A glutamate on a β-strand stands out in this binding site: it is an acid on a surface where lysines outnumber acids, with greasy strand residues close by. The target is 8-oxo-dGTP diphosphatase, an enzyme that clears oxidized nucleotides before they can be built into DNA. The binder is a 63-residue miniprotein. All structures and outcomes here are computed, not measured: each effect on binding is a judgment drawn from how a structure prediction model scored the interface.

Target sequence: MKQILVTAAITEYKGKYLIAQRLPICKNAPLKWEFPGGKVKFGEDARDCLKREIKEELGIEIKVGEIFETTSHILKKQDEDIHIVLLFFKCKLMAGTPKKLQVNNYAWVKKEEFNNFQFINESDLKVIRKIINK

Starting binder sequence: SEEDREDRLLRFLKRLYVAIYRRAEALKARGDEGDPEIIARLEKILEAIGEILDERFPDWDVR

This is the structural model for those sequences.
Amino acid sequence: MKQILVTAAITEYKGKYLIAQRLPICKNAPLKWEFPGGKVKFGEDARDCLKREIKEELGIEIKVGEIFETTSHILKKQDEDIHIVLLFFKCKLMAGTPKKLQVNNYAWVKKEEFNNFQFINESDLKVIRKIINK
Amino acid sequence: SEEDREDRLLRFLKRLYVAIYRRAEALKARGDEGDPEIIARLEKILEAIGEILDERFPDWDVR
Repeated sequence: MKQILVTAAITEYKGKYLIAQRLPICKNAPLKWEFPGGKVKFGEDARDCLKREIKEELGIEIKVGEIFETTSHILKKQDEDIHIVLLFFKCKLMAGTPKKLQVNNYAWVKKEEFNNFQFINESDLKVIRKIINK
Repeated sequence: SEEDREDRLLRFLKRLYVAIYRRAEALKARGDEGDPEIIARLEKILEAIGEILDERFPDWDVR
């Protein structure tokens, strides 16, 4: 049994939200869409983690603000289950244009367009529902 | 540190995968001009990268 803390960025720019597509070789949910982010390293600040991950994956600079939502779920694996705790932060684009550095694709989407994409799991869908219904 | 080296390797492998994947897709889009032997070799490299990621970083894609 293990626990992993993950950060994710809800980056809004000019009325659109940044989402990214998982790589084809992912074992977990290949080619599905998600709010981009990554695992917090031991001893790493969660907001610093998110800035680092977004720069690594998409090549942009973001300002990480307050928590928008938290979620958790169990990812079932053959050898052991993983308890994943996600922190979704509100973010703003500060510099650059996204590049596909560690992602298959990306998109800037309006609230009305989220339904056009297949998302990884219920965590991102919960966040999307909160975005749409506010 | 050892953690820094592991992290750099992981980042390197993910970026390498994306670069090769995009090149292979571009060649496929050219049809007959894409050189099917080169495409096949690139796809073998992509498979090998995936195996290394899964072996060395078993939780690399967990979310």

That glutamate is the target's E34. In the starting model, the binder's last residue, R63, formed salt bridges with E34 and D124. The rest of its C-terminal loop, D59 to V62, lay along target strands and the loop from L23 to N28, while its first helix ran past target residues K41, E56, P24 and Q102. Both chains have an R22, so the owner is always stated.

The first step combined D7E/R22F/L53A. On the binder's first helix, D7 had a salt bridge with target K41 but sat near the like-charged E56, and R22 lay near the like-charged K100. L53, on the second helix, only grazed I25. Computed binding went down. E7 kept the salt bridge and F22 packed on K100 and N104, but A53 touched nothing steadily and the binder's Y17 lost its packing on L23. These contacts don't clearly explain the fall, and the starting design remained the running best.

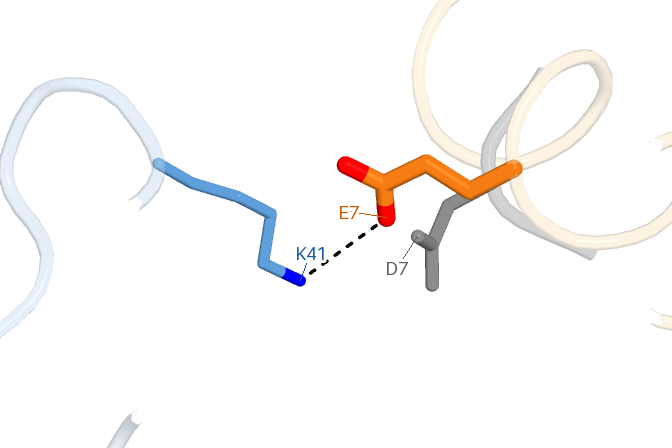
Close-up of D7E near target K41, with the old side chain in gray, the new one in orange and the target's residue in blue. Only one of the repeated predictions is pictured each time, with dashes for its possible hydrogen bonds; the text goes by what most predictions agree on, which may be fewer bonds.

The next step was K14S/V62E/R63L. K14, on the first helix, hydrogen-bonded to and packed on target Q102. V62 packed on L75 and I84, and R63 held E34 and D124 while also packing on L86 and I120. Computed binding went down sharply, and the running best stood. The model gave no trustworthy placement for the new side chains, so their contacts can't be read. One likely problem is a charged glutamate at 62, facing greasy L75 and I84.

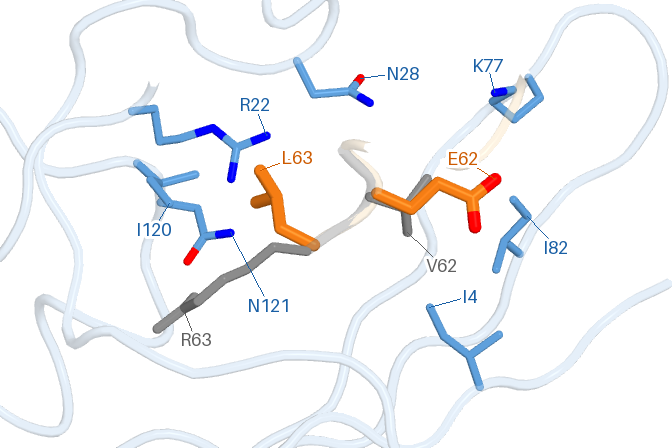
Close-up of R63L and V62E, with target residues including I4, K77, I82 and I120.

R15V/R22L/R63N followed. The side chain of R15, on the first helix, hydrogen-bonded to the backbone of target E56; the binder's R22 sat near K100, and R63 held its acidic pair. There was a large drop in computed binding, so the substitutions were not kept. V15 and L22 made only glancing contacts, N63 kept just a hydrogen bond to E34, and D59 lost its backbone hydrogen bond to K39. Neutral asparagine can't replace arginine's salt bridges, which probably contributed.

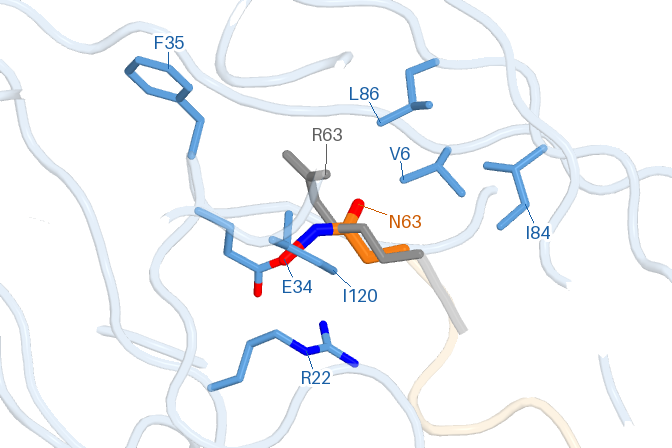
Close-up of R63N beside target residues including E34, F35, L86 and I120.

Then came K14Y/D59P. K14 was still bonded to Q102, while D59, in the C-terminal loop, had salt bridges with target K2 and K77 and a backbone hydrogen bond to K39. Computed binding again went down by a wide margin, leaving the running best unchanged. No reliable pose emerged, so the new contacts are unknown. Proline's rigid ring may have strained the loop, though K14Y could also have done harm.

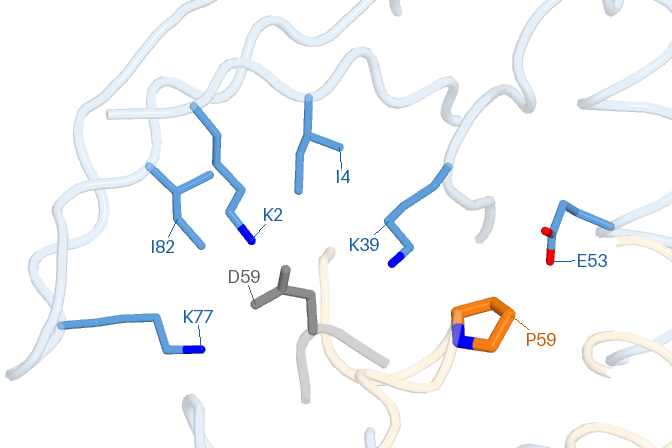
Close-up of D59P, laid onto the earlier design's pose, near target residues K2, K39 and K77.

K44A/E47K tested two positions on the second helix, neither of which had a steady contact with the target. Computed binding stayed level, and the running best was retained. A44 and K47 also touched nothing steadily, although the binder's R22 now packed on K100. The likely reason for the flat result is simply that both positions lie away from the interface.

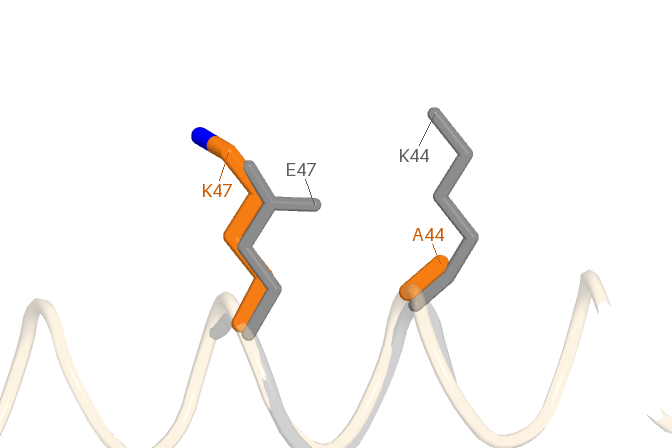
Close-up of K44A and E47K, where no target residue is close enough to be drawn.

R15S/D59W/D61H came next. R15 and D59 had the contacts already described. D61, in the C-terminal loop, bonded through its backbone to target R22 and through its side chain to the backbone of K27 and N28, and packed on C26. Computed binding went down, and the running best held its place. S15 bonded to Q102 instead, W59 packed on K2, I4 and I82, and H61 packed on C26, K27 and N28. Losing the aspartate's side-chain hydrogen bonds may have outweighed that added packing.

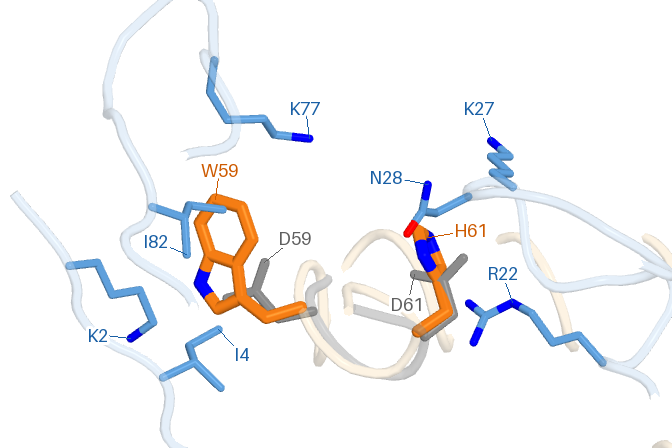
Close-up of D61H and D59W, with target residues including K2, I4, K27 and N28.

The following step, R15T/V18Y, stayed on the first helix. R15 bonded to the backbone of E56, and V18 packed on target L23, L101 and Q102. Computed binding fell heavily, and the running best was left as it was. Y18 still packed on the same three residues, while T15 had no steady contact. The lost hydrogen bond at 15 is a plausible cause, but the larger residue at 18 can't be cleared.

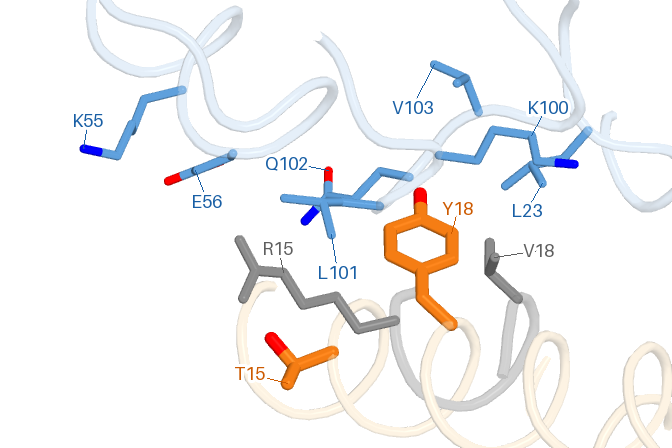
Close-up of V18Y and R15T, with target residues including L23, E56, L101 and Q102.

D7E returned in D7E/V62N/R63F. D7 bridged to K41, V62 packed on L75 and I84, and R63 made its salt bridges with E34 and D124. The computed result was far lower binding, and nothing was carried forward. E7 kept its bridge to K41. N62 bonded to N28 and still packed on L75, while F63 packed on V6 and kept only the backbone hydrogen bond to H73. Phenylalanine has no charge to offer the two acids, a probable part of the loss.

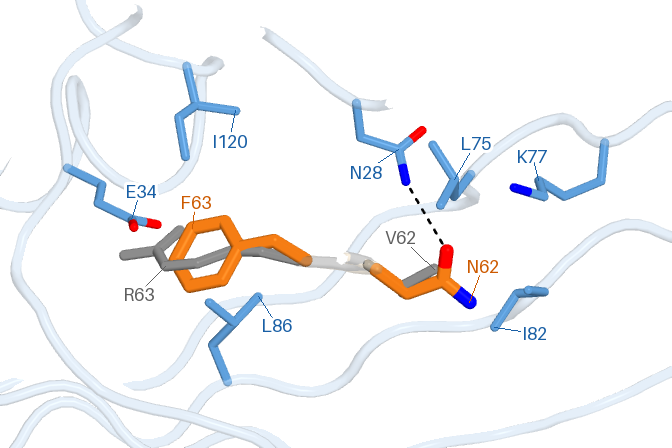
Close-up of R63F and V62N, with target residues including N28, E34, L75 and L86.

In Y17F/R63L, Y17 on the first helix packed on target L23, P24 and I25, and R63 again paired with E34 and D124. Computed binding went down, though less severely than in the step before, and the running best was unchanged. F17 packed on the same three residues. L63 kept its backbone bond to H73 and packed on I120, but lost both salt bridges. Since the contacts at 17 were unchanged, the loss of charge at 63 is the likelier cause, though the two were not tested apart.

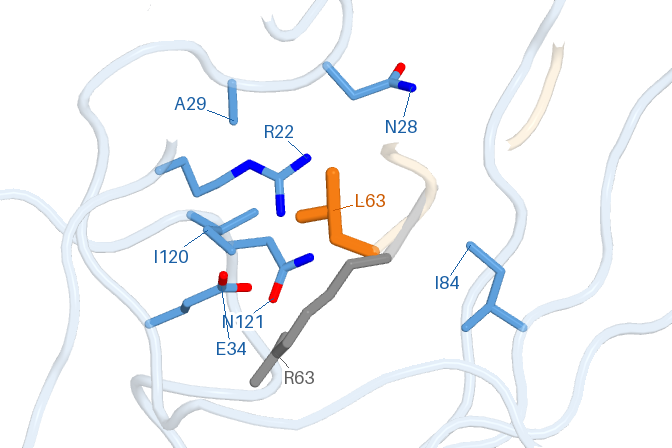
Close-up of R63L, with target residues including E34, I84 and I120.

D7H/R11K altered two neighboring contacts on the first helix. D7 bridged to K41 but sat close to the like-charged E56; R11 had a salt bridge with E56 and lay near the like-charged K41. Computed binding went up, and both substitutions were carried into a new running best. H7 packed on K41 and hydrogen-bonded to R52 and E56, while K11 packed on E56. Replacing an acid beside E56 with a side chain that can bond to it probably helped, but the pair shares the credit.

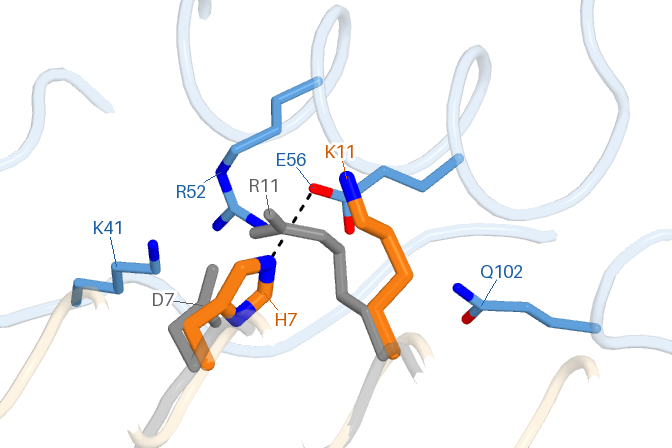
Close-up of D7H and R11K, with target residues K41, R52, E56 and Q102.

On this new background, R22Y/R63V was tried. The binder's R22 sat near K100, and R63 still held E34 and D124. Computed binding went down steeply, and the running best was kept. Y22 looked well placed, bonding to K100 and to the backbone of N104, but V63 packed on V6, G38 and K39 without any salt bridge. Valine's lack of charge near the acids is the likeliest explanation in these contacts.

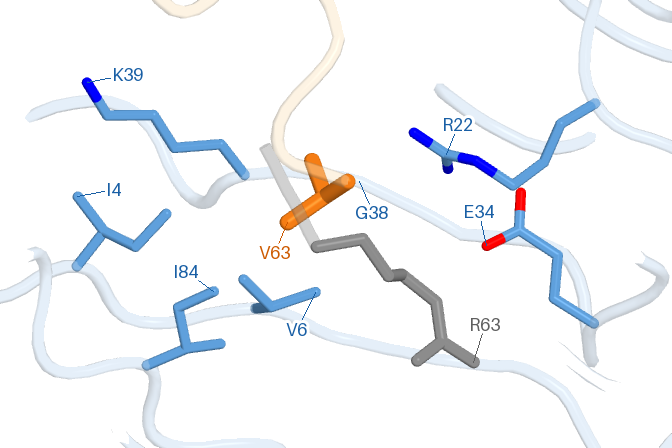
Close-up of R63V, with target residues including V6, E34, G38 and K39.

K11E/K14Q/D61L changed two helix positions and one in the loop. K11 packed on target E56, K14 bonded to Q102, and D61 bonded to the backbone of K27 and N28. Computed binding dropped a long way, so all three were set aside. The predicted placement was too uncertain for any new contact to be read. A glutamate at 11 would bring negative charge near E56, which may have been one source of trouble.

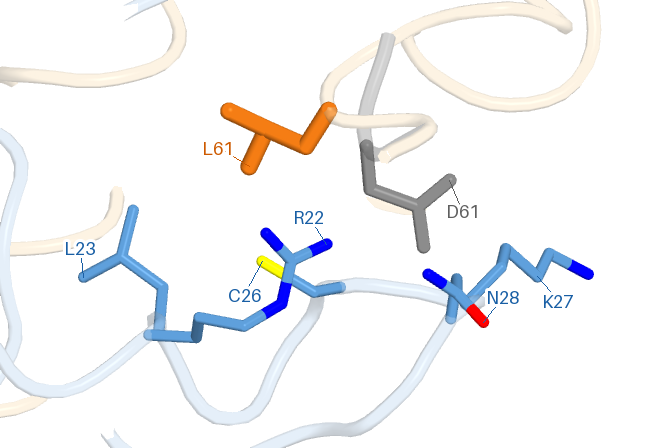
Close-up of D61L, with target residues R22, L23, C26, K27 and N28.

E3L/D61I paired a position near the start of the first helix, where E3 had no steady contact, with D61 and its hydrogen bonds to the target loop. Computed binding was much reduced, and the running best survived. L3 still touched nothing steadily. I61 kept its backbone bond to target R22 and packed on C26 and K27, but its greasy side chain can't hydrogen-bond to the backbone of K27 and N28, a likely cost.

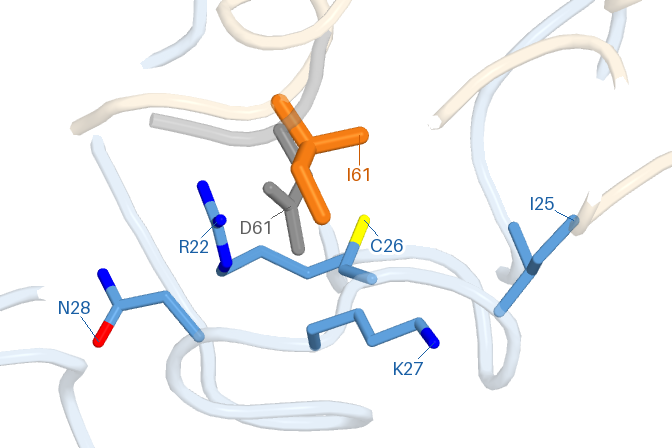
Close-up of D61I, with target residues R22, I25, C26, K27 and N28.

D61E/V62I made milder changes in the loop. D61 had the bonds just described, and V62 packed on L75 and I84. Computed binding went down, by less than in the previous step, and the running best stayed in place. E61 kept the hydrogen bonds and added a salt bridge with target R22, while I62 gained packing on I4. H7 lost its packing on K41, and D59 its backbone bond to K39. With gains and losses mixed, the contacts don't settle why binding fell.

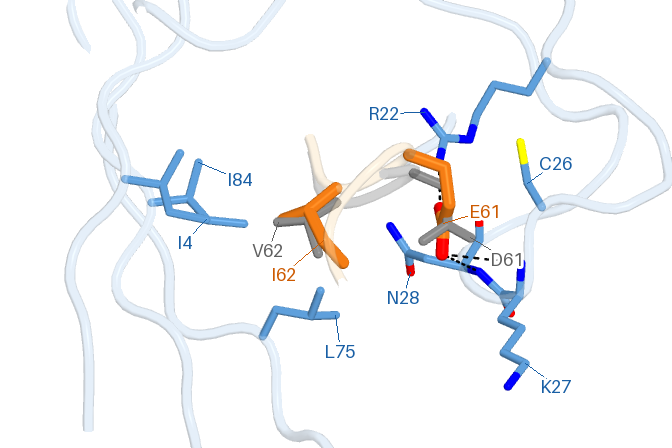
Close-up of D61E and V62I, with target residues including I4, R22, N28 and L75.

V18Y/D61T/R63F brought three positions together. V18 now packed on Q102, D61 bonded to the target loop, and R63 bridged to E34 and D124. Computed binding collapsed, and the running best was untouched. The model could not place the changed residues with confidence. Two charged side chains had become neutral, which may have weakened the loop's hold, but the step can't divide the blame.

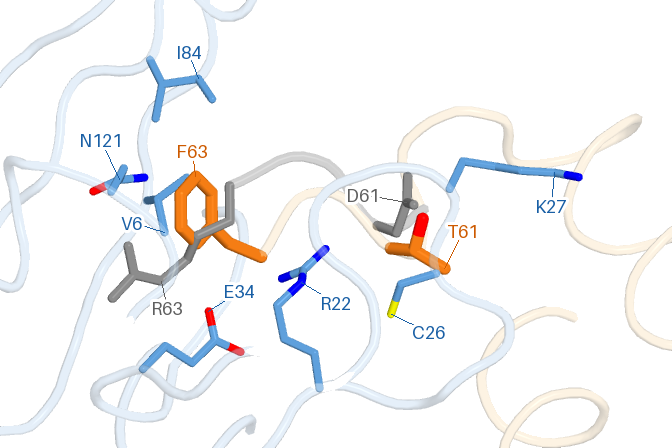
Close-up of R63F and D61T, with target residues including R22, K27, E34 and N121.

E3Q/K14V/Y17W worked along the first helix. E3 had no steady contact, K14 bonded to and packed on Q102, and Y17 packed on L23, P24 and I25. Computed binding went up, and all three joined the running best. Q3 packed on K41 and its side chain bonded to the backbone of F42, V14 packed on Q102, and W17 packed on P24 and I25. D4 also gained a salt bridge with K41. The new polar contact at 3 may have helped, but no substitution was isolated.

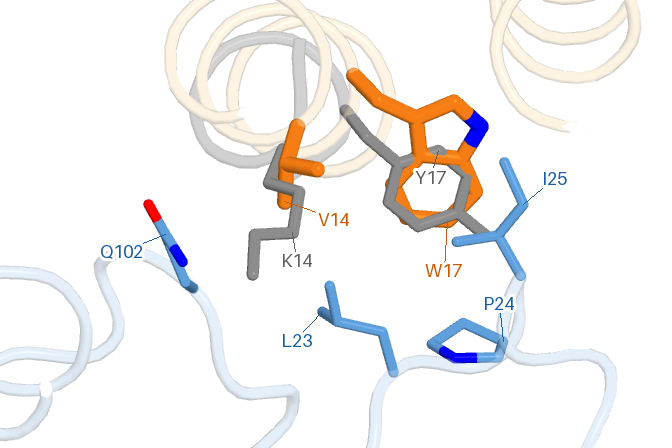
Close-up of Y17W and K14V, with target residues L23, P24, I25 and Q102.

Y21F/D54E was next. Y21, on the first helix, packed on target P24, and D54, on the second, had a salt bridge with K27. Computed binding was essentially unchanged, so the running best was not replaced. F21 packed on P24 just as before, while E54 hardly reached K27. At 21 the aromatic ring, kept in both versions, probably matters more than the tyrosine's hydroxyl.

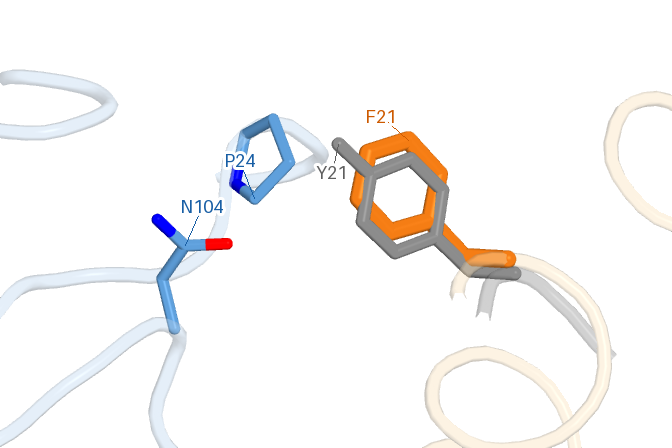
Close-up of Y21F, with target residues P24 and N104.

For R22Q/D59L/V62I, the binder's R22 packed on K100 and bonded to the backbone of V103 and N104. D59 bridged to K2 and K77, and V62 packed on L75, I82 and I84. Computed binding barely moved, and the running best carried on. Q22 bonded to the backbone of K100, L59 packed on I82 and kept its backbone bond to K39, and I62 packed on I4, K39, L75 and I84. New greasy packing may have offset the lost salt bridges.

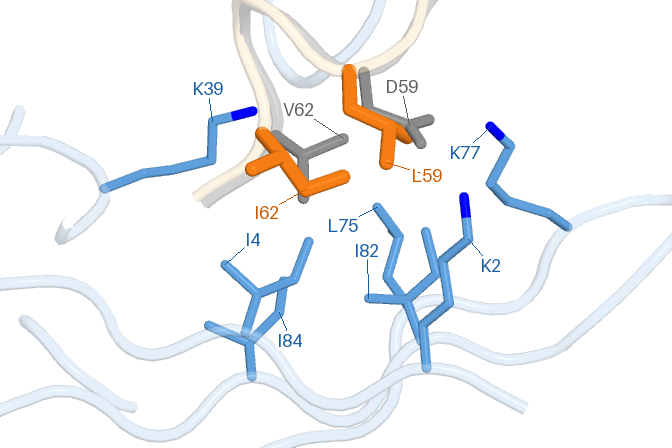
Close-up of V62I and D59L, with target residues including I4, L75, K77 and I82.

K11N/V14P/W60Y was then tried. K11 packed on and bridged to E56, V14 packed on Q102, and W60, in the C-terminal loop, packed on I25 and C26. Computed binding went down greatly, and the substitutions were dropped. N11 bonded to Q102, P14 still packed on it, and Y60 bonded to the backbone of I25. D4 lost its bridge to K41. Proline tends to disrupt helices, so V14P is a reasonable suspect, though not a proven one.

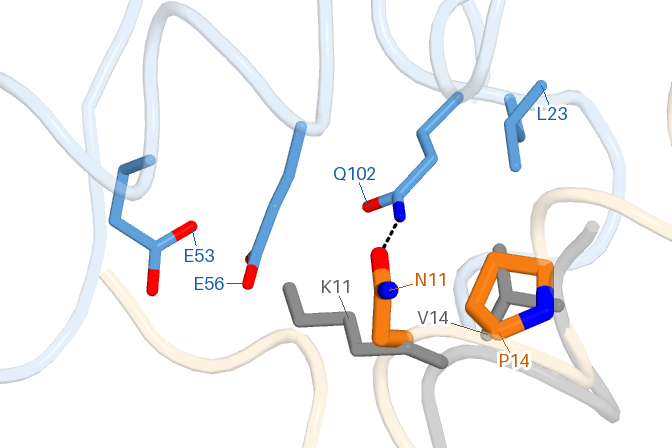
Close-up of K11N and V14P, with target residues L23, E53, E56 and Q102.

That was the last step. The overall best was the design carrying D7H/R11K and E3Q/K14V/Y17W, with computed binding far above that of the starting design.

Final binder sequence: SEQDREHRLLKFLVRLWVAIYRRAEALKARGDEGDPEIIARLEKILEAIGEILDERFPDWDVR

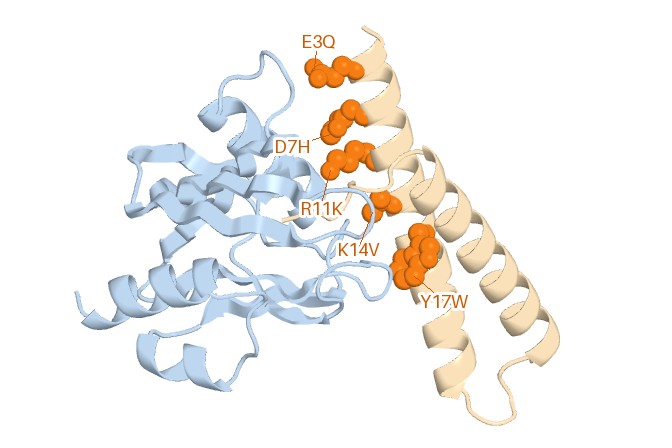
The whole final complex, with the target in pale blue, the binder in pale orange and the side chains that differ from the start as orange spheres.

What this target wants, as far as the predictions go, is a loop that keeps its charges and a first helix matched to its neighbors. The clearest pattern is at 63: all the neutral replacements tried, leucine, asparagine, phenylalanine and valine, came with lower computed binding. Each had company, but together they favor keeping arginine there for E34 and D124. Position 61 favors aspartate, whose side chain bonds to the backbone of K27 and N28; even glutamate, which kept those bonds, came with a fall. Position 15 favors arginine, since valine, serine and threonine all accompanied losses.

Along the helix, the predictions favor histidine at 7 and lysine at 11 beside E56, glutamine at 3 near K41 and F42, valine at 14 against Q102, and tryptophan at 17 on P24 and I25. These rose only as groups, so their separate worth is unknown. An acid at 11 and a proline at 14 are best avoided, as is tyrosine at 18, where valine is the safer choice.

Some positions look more forgiving. An aromatic ring suits 21 beside P24, and either acid was tolerated at 54. Position 62 favors a greasy side chain against L75 and I84: valine is safe, and isoleucine was tolerated in one of its two combinations. At 59, leucine was tolerated in company, but proline and tryptophan came with losses. The binder's R22 could become glutamine without apparent cost in one combination, while tryptophan at 60 is worth keeping, with doubt, because its only replacement was tested alongside a proline. Positions 44 and 47 lie outside the contacts, so changes there are expected to do little for binding.